The target was the bacterial ribonuclease VapC, with this sequence: MMTNCLIDTSSWIEALRADGDPKVRSRVSALMNEGKACLCDMVLLELWNGARGDREKKGLKRLEQGLLLLNTDNDVWDMAKELALTCRSKGVTVPTTDLLVFACAARHRVDIEHSDEHFELIRQAIK

The starting design was a 64-residue minibinder: SKEREEKKKEVVESIQKLKDMFDSGDDDDDKIDEIADKLEDAAAVALDVNPKFFVAFVLLLLAQ

The predicted pose of the binder on its target:
């Protein structure tokens, strides 16, 4: 069974910047071409918040068309709160936005494509 | 195929039109959308890529 993959904001940004890491761009491109790429509410919000003008917003509107949007429901919020408690108990400090993205991926049983080491810190904390 | 090669030319032409509009400061949304739709249709035939991602990629790169 092919697993869908939630692409975090960090990898969207890296894949779309002109001087970004070509390995990240290749991974994101492959996920898109294979129909595996997903968004969540938090990633979408972050992309829109970073858009500087109408040209970038037009590109973002086209990007979000056709992608599966993973809903941030109450179960995702509950899981994110549990993750925050676990990370704190292990002395791990990560942005709350990364906790929410991780929880959404876990709740919907998808992988995460990221260019942000915080996700690996979360992953280690919950082992 | 001849259709695939013709669509590759359309991809290049559409990107150049978008670049020219962006370089000149032309922000005609309807015209940009028209060219972007044509680019998407051409890319779907000409390239082994997700055409919506490709168009978004082009627009975001040109916006830089």
């Amino acid at each position: 069974m092919m697993t869908n993959c939630l692409i975090d904001t960090s990898s969207w940004i890296e894949a779309l910047r002109a001087d970004g890491d070509p390995k990240v761009r290749s991974r994101v491109s492959a996920l898109m071409n294979e129909g595996k790429a997903c968004l969540c509410d938090m990633v979408l919000l972050e992309l829109w918040n970073g858009a500087r003008g109408d040209r970038e917003k037009k590109g973002l509107k086209r990007l979000e068309q056709g992608l599966l949007l993973l809903n941030t429901d109450n179960d995702v919020w509950d899981m994110a709160k549990e993750l925050a408690l676990t990370c704190r108990s292990k002395g791990v400090t990560v942005p709350t936005t990364d906790l929410l993205v991780f929880a959404c991926a876990a709740r919907h049983r998808v992988d995460i494509e990221h260019s942000d080491e915080h996700f690996e810190l979360i992953r280690q904390a919950i082992k | 195929s001849k259709e695939r090669e013709e669509k590759k030319k359309e991809v290049v032409e559409s990107i150049q039109k978008l670049k020219d509009m962006f370089d000149s400061g032309d922000d005609d949304d309807d015209k940009i959308d028209e060219i972007a739709d044509k680019l998407e249709d051409a890319a779907a035939v000409a390239l082994d890529v997700n055409p919506k991602f490709f168009v978004a990629f082009v627009l975001l790169l040109l916006a830089q």

Nothing here comes from a binding experiment; every structure and every effect is a prediction.

The first variant had glutamine in place of Leu59, in the binder's third helix, and it was predicted to bind less avidly than the starting design. The leucine had rested against the target's Lys58 and Gly59. With glutamine, the binder could not be placed reliably, so there were no new contacts to inspect. A glycine leaves the surface of a helix exposed, and a nonpolar side chain probably covered that spot better than an amide could. The leucine stayed.

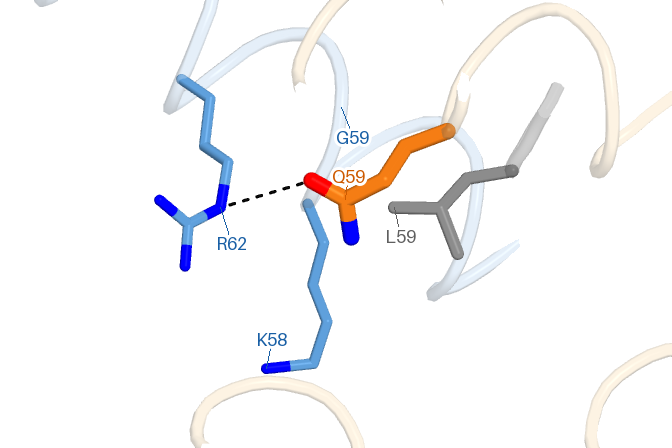
Glutamine (orange) in place of the binder's Leu59 (gray), with the target's Lys58, Gly59 and Arg62 in blue. In every panel, a dashed line is a polar contact in that particular model; the discussion ignores those that don't recur across predictions.

With aspartate in place of Glu40, in the binder's second helix, the next variant performed worse in the predictions than the starting design. Glu40 had formed a salt bridge with the target's Arg62, and the mutant's position on the target was uncertain. Aspartate carries the same charge on a chain one carbon shorter, which suggested that reach mattered as well as charge.

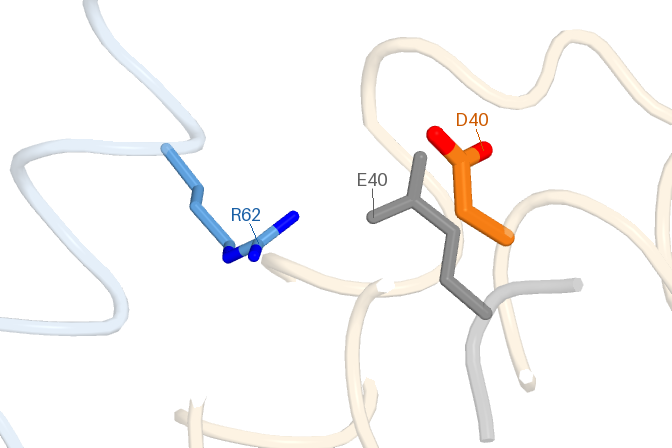
Aspartate in place of the binder's Glu40, with the target's Arg62.

The likely effect of serine in place of Asp33, on the same binder helix, was weaker binding. Asp33 had made salt bridges to the target's Lys58 and Arg62, plus a backbone hydrogen bond to that arginine. The serine variant gave no dependable model of the complex. A neutral hydroxyl was presumably a poor substitute for a negative charge between these basic residues, and the starting design remained the best so far.

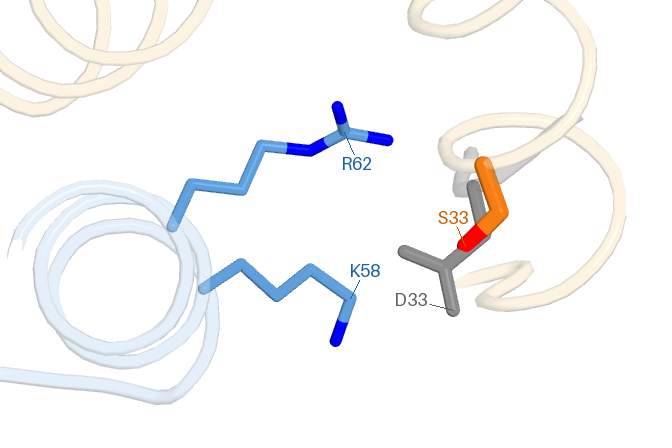
Serine in place of the binder's Asp33, with the target's Lys58 and Arg62.

For the variant with leucine in place of Phe53, in the binder's third helix, predicted affinity rose sharply. The phenylalanine had lain against the target's Trp12, Leu16, Val28, Ser29 and Met32. Leucine kept Met32 but otherwise met Gly66 and Leu67. Meanwhile the binder's Phe57 picked up the target's Ala15 and Met32, and its Val49 reached the target's Asn33, although some contacts elsewhere slipped away. The smaller side chain may have let the helix settle more comfortably on this hydrophobic surface. This mutation was carried forward.

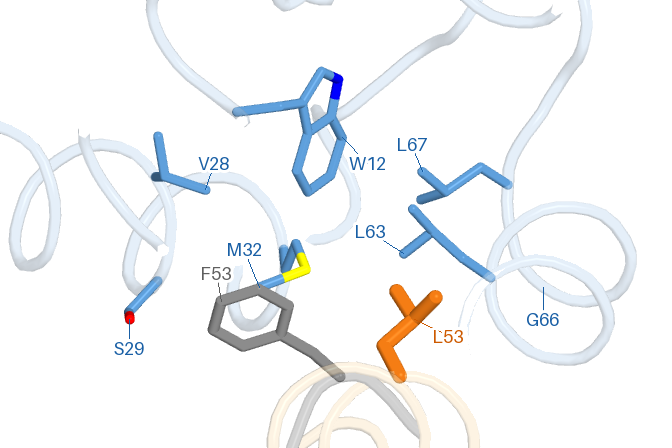
Leucine in place of the binder's Phe53, with target residues including Trp12, Met32, Gly66 and Leu67.

Tyrosine in place of the new Leu53, set against the best design so far, came out far weaker in predicted binding. It retained the leucine's contacts with the target's Met32, Gly66 and Leu67, added Gly35, and hydrogen-bonded to the backbone of Gly66. The binder's Phe57, however, lost the target's Ala15. Those contacts hardly explained so large a drop; perhaps an aromatic ring was too bulky here. Leucine was retained.

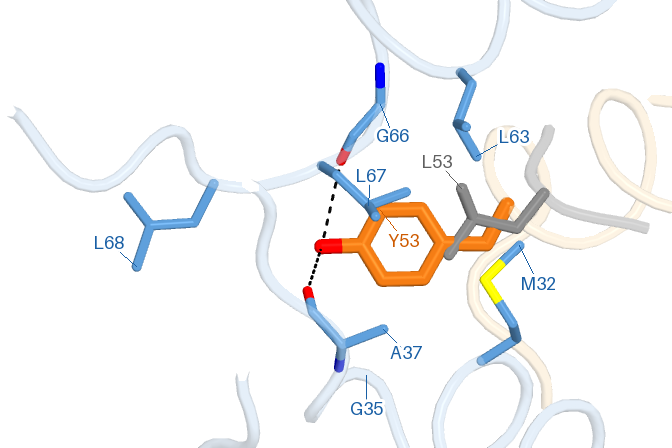
Tyrosine in place of the binder's Leu53, with target residues including Met32, Gly35, Gly66 and Leu67.

The mutant with asparagine in place of Gln64, at the binder's C-terminus, was expected to bind less avidly than the best design so far. Glutamine had leaned on the target's Leu16, whereas asparagine only grazed Leu16 and Glu56. The shorter amide apparently could not span the gap, and it was dropped.

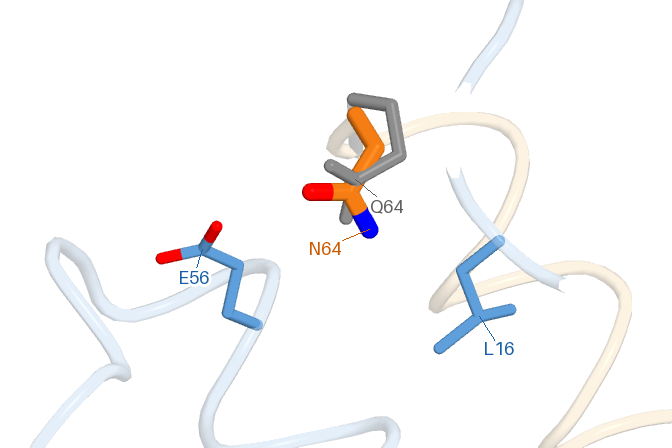
Asparagine in place of the binder's Gln64, with the target's Leu16 and Glu56.

With alanine in place of Val55, in its third helix, the modelled binder performed on par with the best design so far. Valine had touched the target's Arg62, and alanine found no lasting partner, while the binder's Asp33 regained its backbone hydrogen bond to that arginine. Either the valine contributed little or the changes offset each other. Valine stayed.

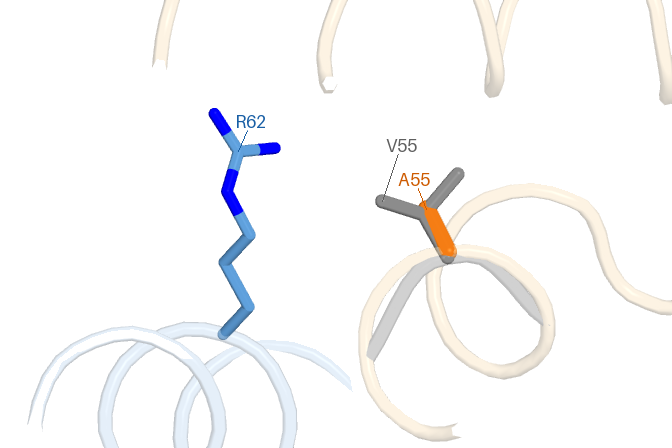
Alanine in place of the binder's Val55, with the target's Arg62.

The predicted effect of alanine in place of Gly25, in the loop after the binder's first helix, was much weaker binding. Both residues merely brushed the target's Arg55, but the salt bridge from the binder's Asp29 to the target's Lys58 disappeared. Glycine allows backbone angles that other residues resist, so the loop may have needed it to position the nearby acids.

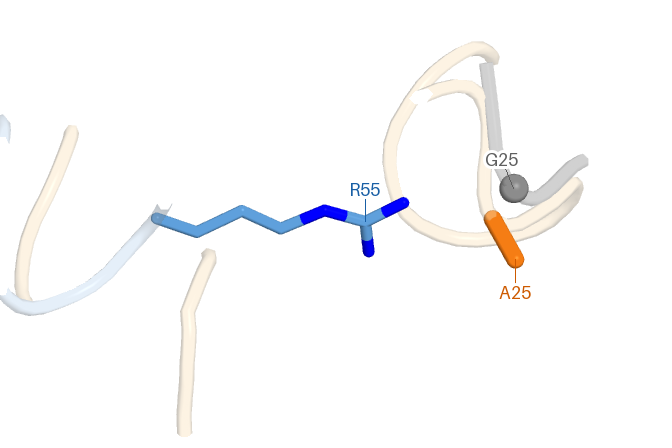
Alanine in place of the binder's Gly25, with the target's Arg55.

For methionine in place of Leu60, in the binder's third helix, computed affinity fell. Leucine had nestled among the target's Leu16, Glu56, Gly59 and Leu60; methionine exchanged Glu56 for Leu63 and kept the rest. That swap offered no clear explanation, though a branched leucine may have filled the space better than a more flexible chain.

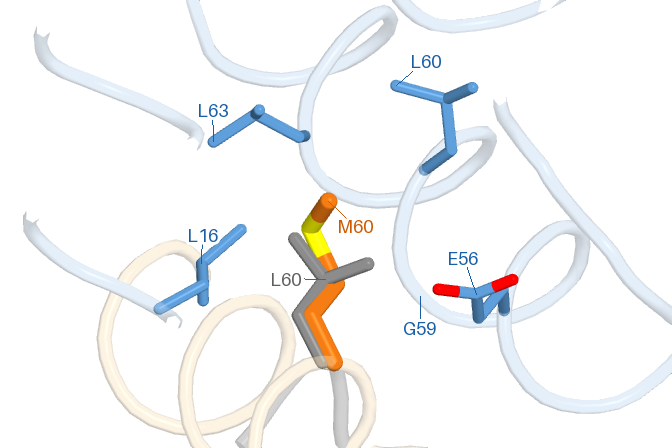
Methionine in place of the binder's Leu60, with the target's Leu16, Glu56, Gly59, Leu60 and Leu63.

One residue along, methionine in place of Leu61 was predicted to be about equivalent to the best design so far. Leucine had sat against the target's Leu16, and methionine only skimmed Leu16 and Arg25. Looser contact at no evident cost suggested a forgiving position at the edge of the interface. Neither methionine was adopted.

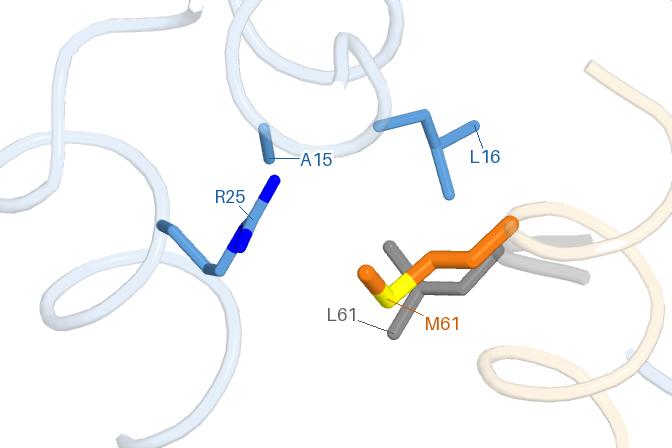
Methionine in place of the binder's Leu61, with the target's Ala15, Leu16 and Arg25.

A binder with alanine in place of Leu59 was expected to bind far less avidly than the best design so far. There, leucine covered the target's Gly59; with alanine, no trustworthy arrangement of the complex emerged. Taken with the earlier glutamine, this suggested that the position needed both bulk and nonpolar character, since neither alone had been enough.

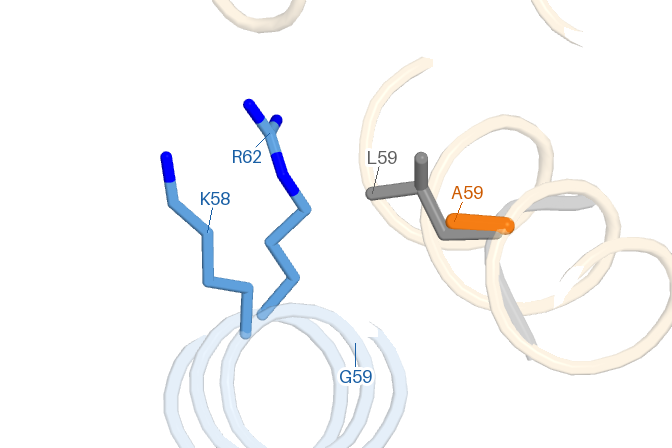
Alanine in place of the binder's Leu59, with the target's Lys58, Gly59 and Arg62.

With glutamate in place of Lys31, in the binder's second helix, the variant performed better in the predictions than the best design so far. Neither residue stayed in touch with the target, so direct contacts did not explain the gain. A more negative helix might have suited the target's Arg55, Lys58 and Arg62 at a distance. Glu31 was carried forward alongside Leu53.

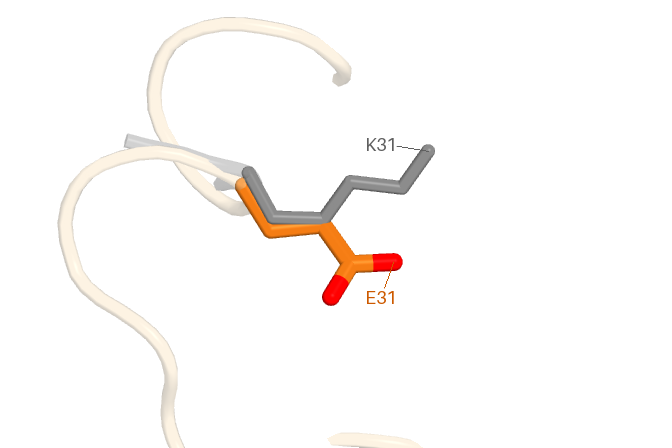
Glutamate in place of the binder's Lys31, with no target residue near enough to be drawn.

The likely effect of glutamate in place of the neighboring Asp30 was that binding became neither stronger nor weaker. Neither acid engaged the target consistently, and the charge was unchanged. The binder's Asn50 lost a backbone hydrogen bond to the target's Asn33, with no apparent penalty. Aspartate remained.

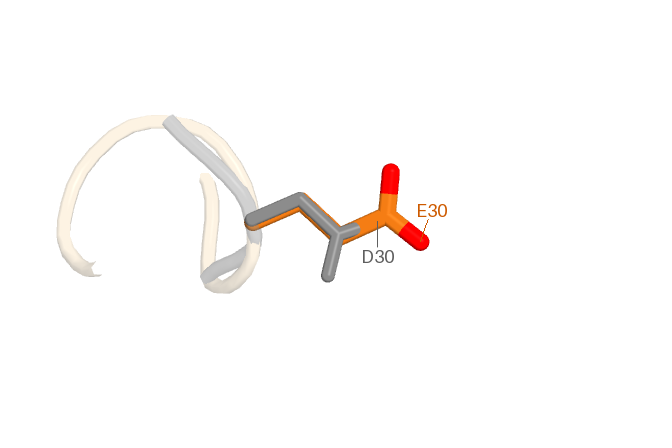
Glutamate in place of the binder's Asp30, with no target residue close enough to show.

For phenylalanine in place of Ala36, also in the binder's second helix, predicted affinity fell steeply. Like the alanine, the ring made only glancing contact with the target's Arg62. But the binder's Asp37 lost its salt bridge to that arginine, and its Asp29 and Ile32 stopped resting against the target's Lys58, which its Leu59 now touched. The extra bulk probably displaced the acidic helix from its partners. Alanine stayed.

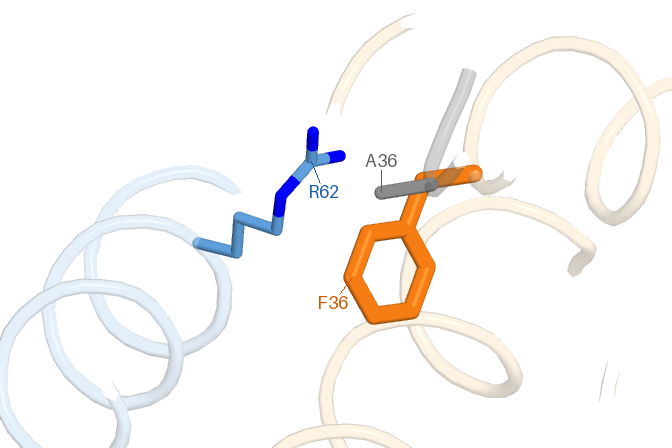
Phenylalanine in place of the binder's Ala36, with the target's Arg62.

Histidine in place of Asn50, in the loop before the binder's third helix, was computed to be roughly equivalent to the best design so far. Both residues made a backbone hydrogen bond to the target's Asn33, which may be why the side chain mattered little. A salt bridge appeared between the binder's Asp33 and the target's Arg62 without any clear benefit, and the mutation was not kept.

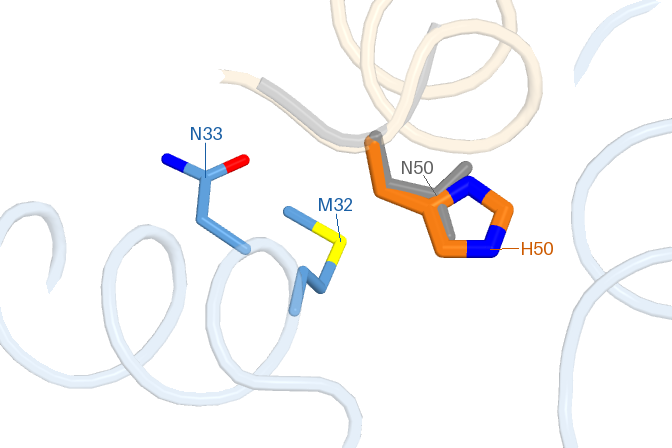
Histidine in place of the binder's Asn50, with the target's Met32 and Asn33.

The mutant with glutamine in place of the binder's Leu53 was predicted to bind more avidly than the best design so far. Glutamine preserved the leucine's contacts with the target's Met32 and Leu67, added Gly35, and hydrogen-bonded to the backbone of Ala37 and Gly66. Among other shifts, the binder's Asp33 gained a salt bridge and a backbone hydrogen bond to the target's Arg62. An amide can both donate and accept hydrogen bonds, so it plausibly satisfied exposed backbone without the bulk of a ring. Gln53 was carried forward with Glu31.

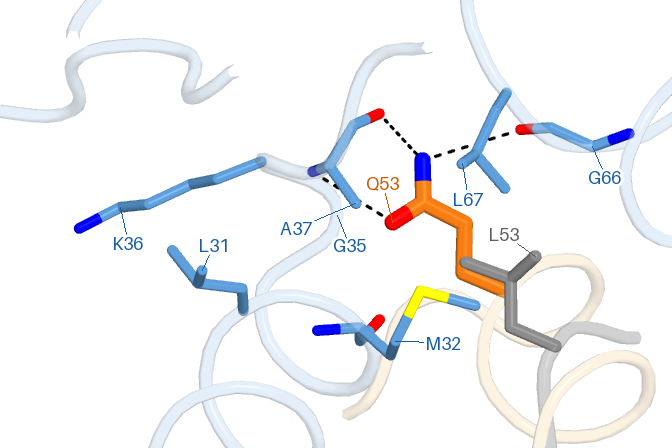
Glutamine in place of the binder's Leu53, with target residues including Met32, Gly35, Ala37, Gly66 and Leu67.

With glutamate in place of Asp27, in the binder's first loop, the variant performed on par with the best design so far in the predictions. Both acids formed a salt bridge with the target's Arg55, and glutamate also lay against that residue. Here, unlike at binder position 40, length seemed unimportant. Aspartate was retained.

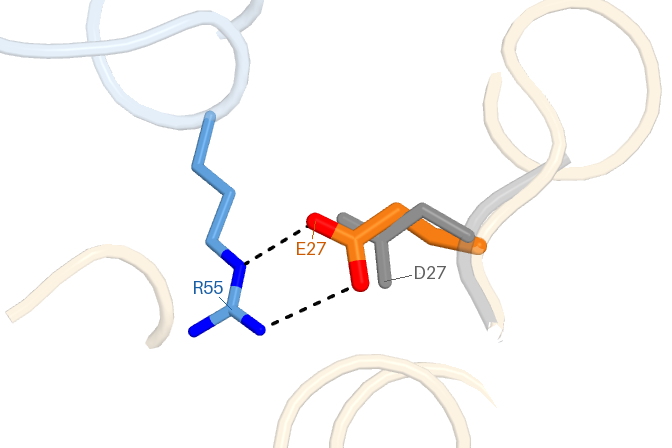
Glutamate in place of the binder's Asp27, with the target's Arg55.

The expected effect of arginine in place of the binder's Gln53 was much weaker binding. Arginine still touched the target's Met32, Gly35 and Leu67 and bonded to the backbone of Gly66, but it traded the bond to Ala37 for one to Gly35. The binder's Asp33 lost its salt bridge and hydrogen bond to the target's Arg62, and its Asn50 lost a backbone pairing with the target's Asn33. The long, charged side chain may have fitted only by disturbing the rest of the interface. Glutamine stayed.

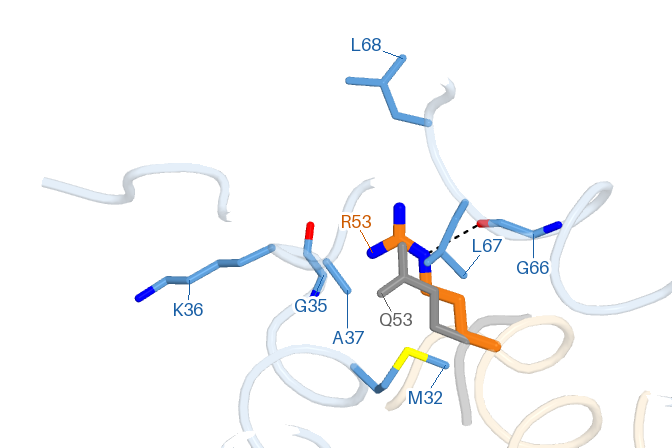
Arginine in place of the binder's Gln53, with target residues including Met32, Gly35, Ala37, Gly66 and Leu67.

The best design overall therefore had glutamate in place of Lys31 and glutamine in place of Phe53, and it was predicted to bind far better than the starting design, through a confidently modelled interface. Its sequence was: SKEREEKKKEVVESIQKLKDMFDSGDDDDDEIDEIADKLEDAAAVALDVNPKQFVAFVLLLLAQ

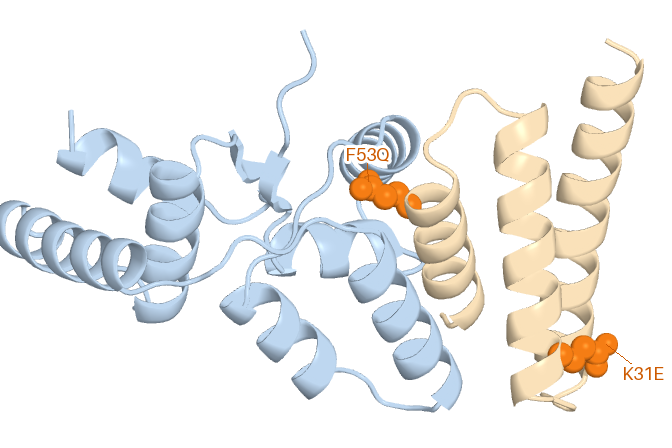
The whole final complex, with the target in pale blue, the binder in pale orange and the side chains that differ from the start as orange spheres.

So what did this target want from a binder? Opposite its basic Arg55, Lys58 and Arg62, the predictions favored an acidic face, supplied by the binder's Asp27, Asp29, Asp33, Asp37 and Glu40. Charge appeared to matter at 33 and reach at 40, while either acid served at 27, and glutamate was preferred to lysine just off the interface at 31.

On the binder's third helix, they favored nonpolar packing, with leucine at 59 and 60. Phe57, never varied, covered the target's Trp12, Leu16, Val28, Ser29 and Met32. Binder position 53 did best with a medium-sized side chain, especially a glutamine able to hydrogen-bond to the target's backbone, while 50, 55 and 61 tolerated the mutations tried.

Finally, the predictions argued against aromatic rings or arginine at binder position 53, a small or polar residue at 59, a shorter amide at 64, bulk at 36, and giving up the loop glycine at 25.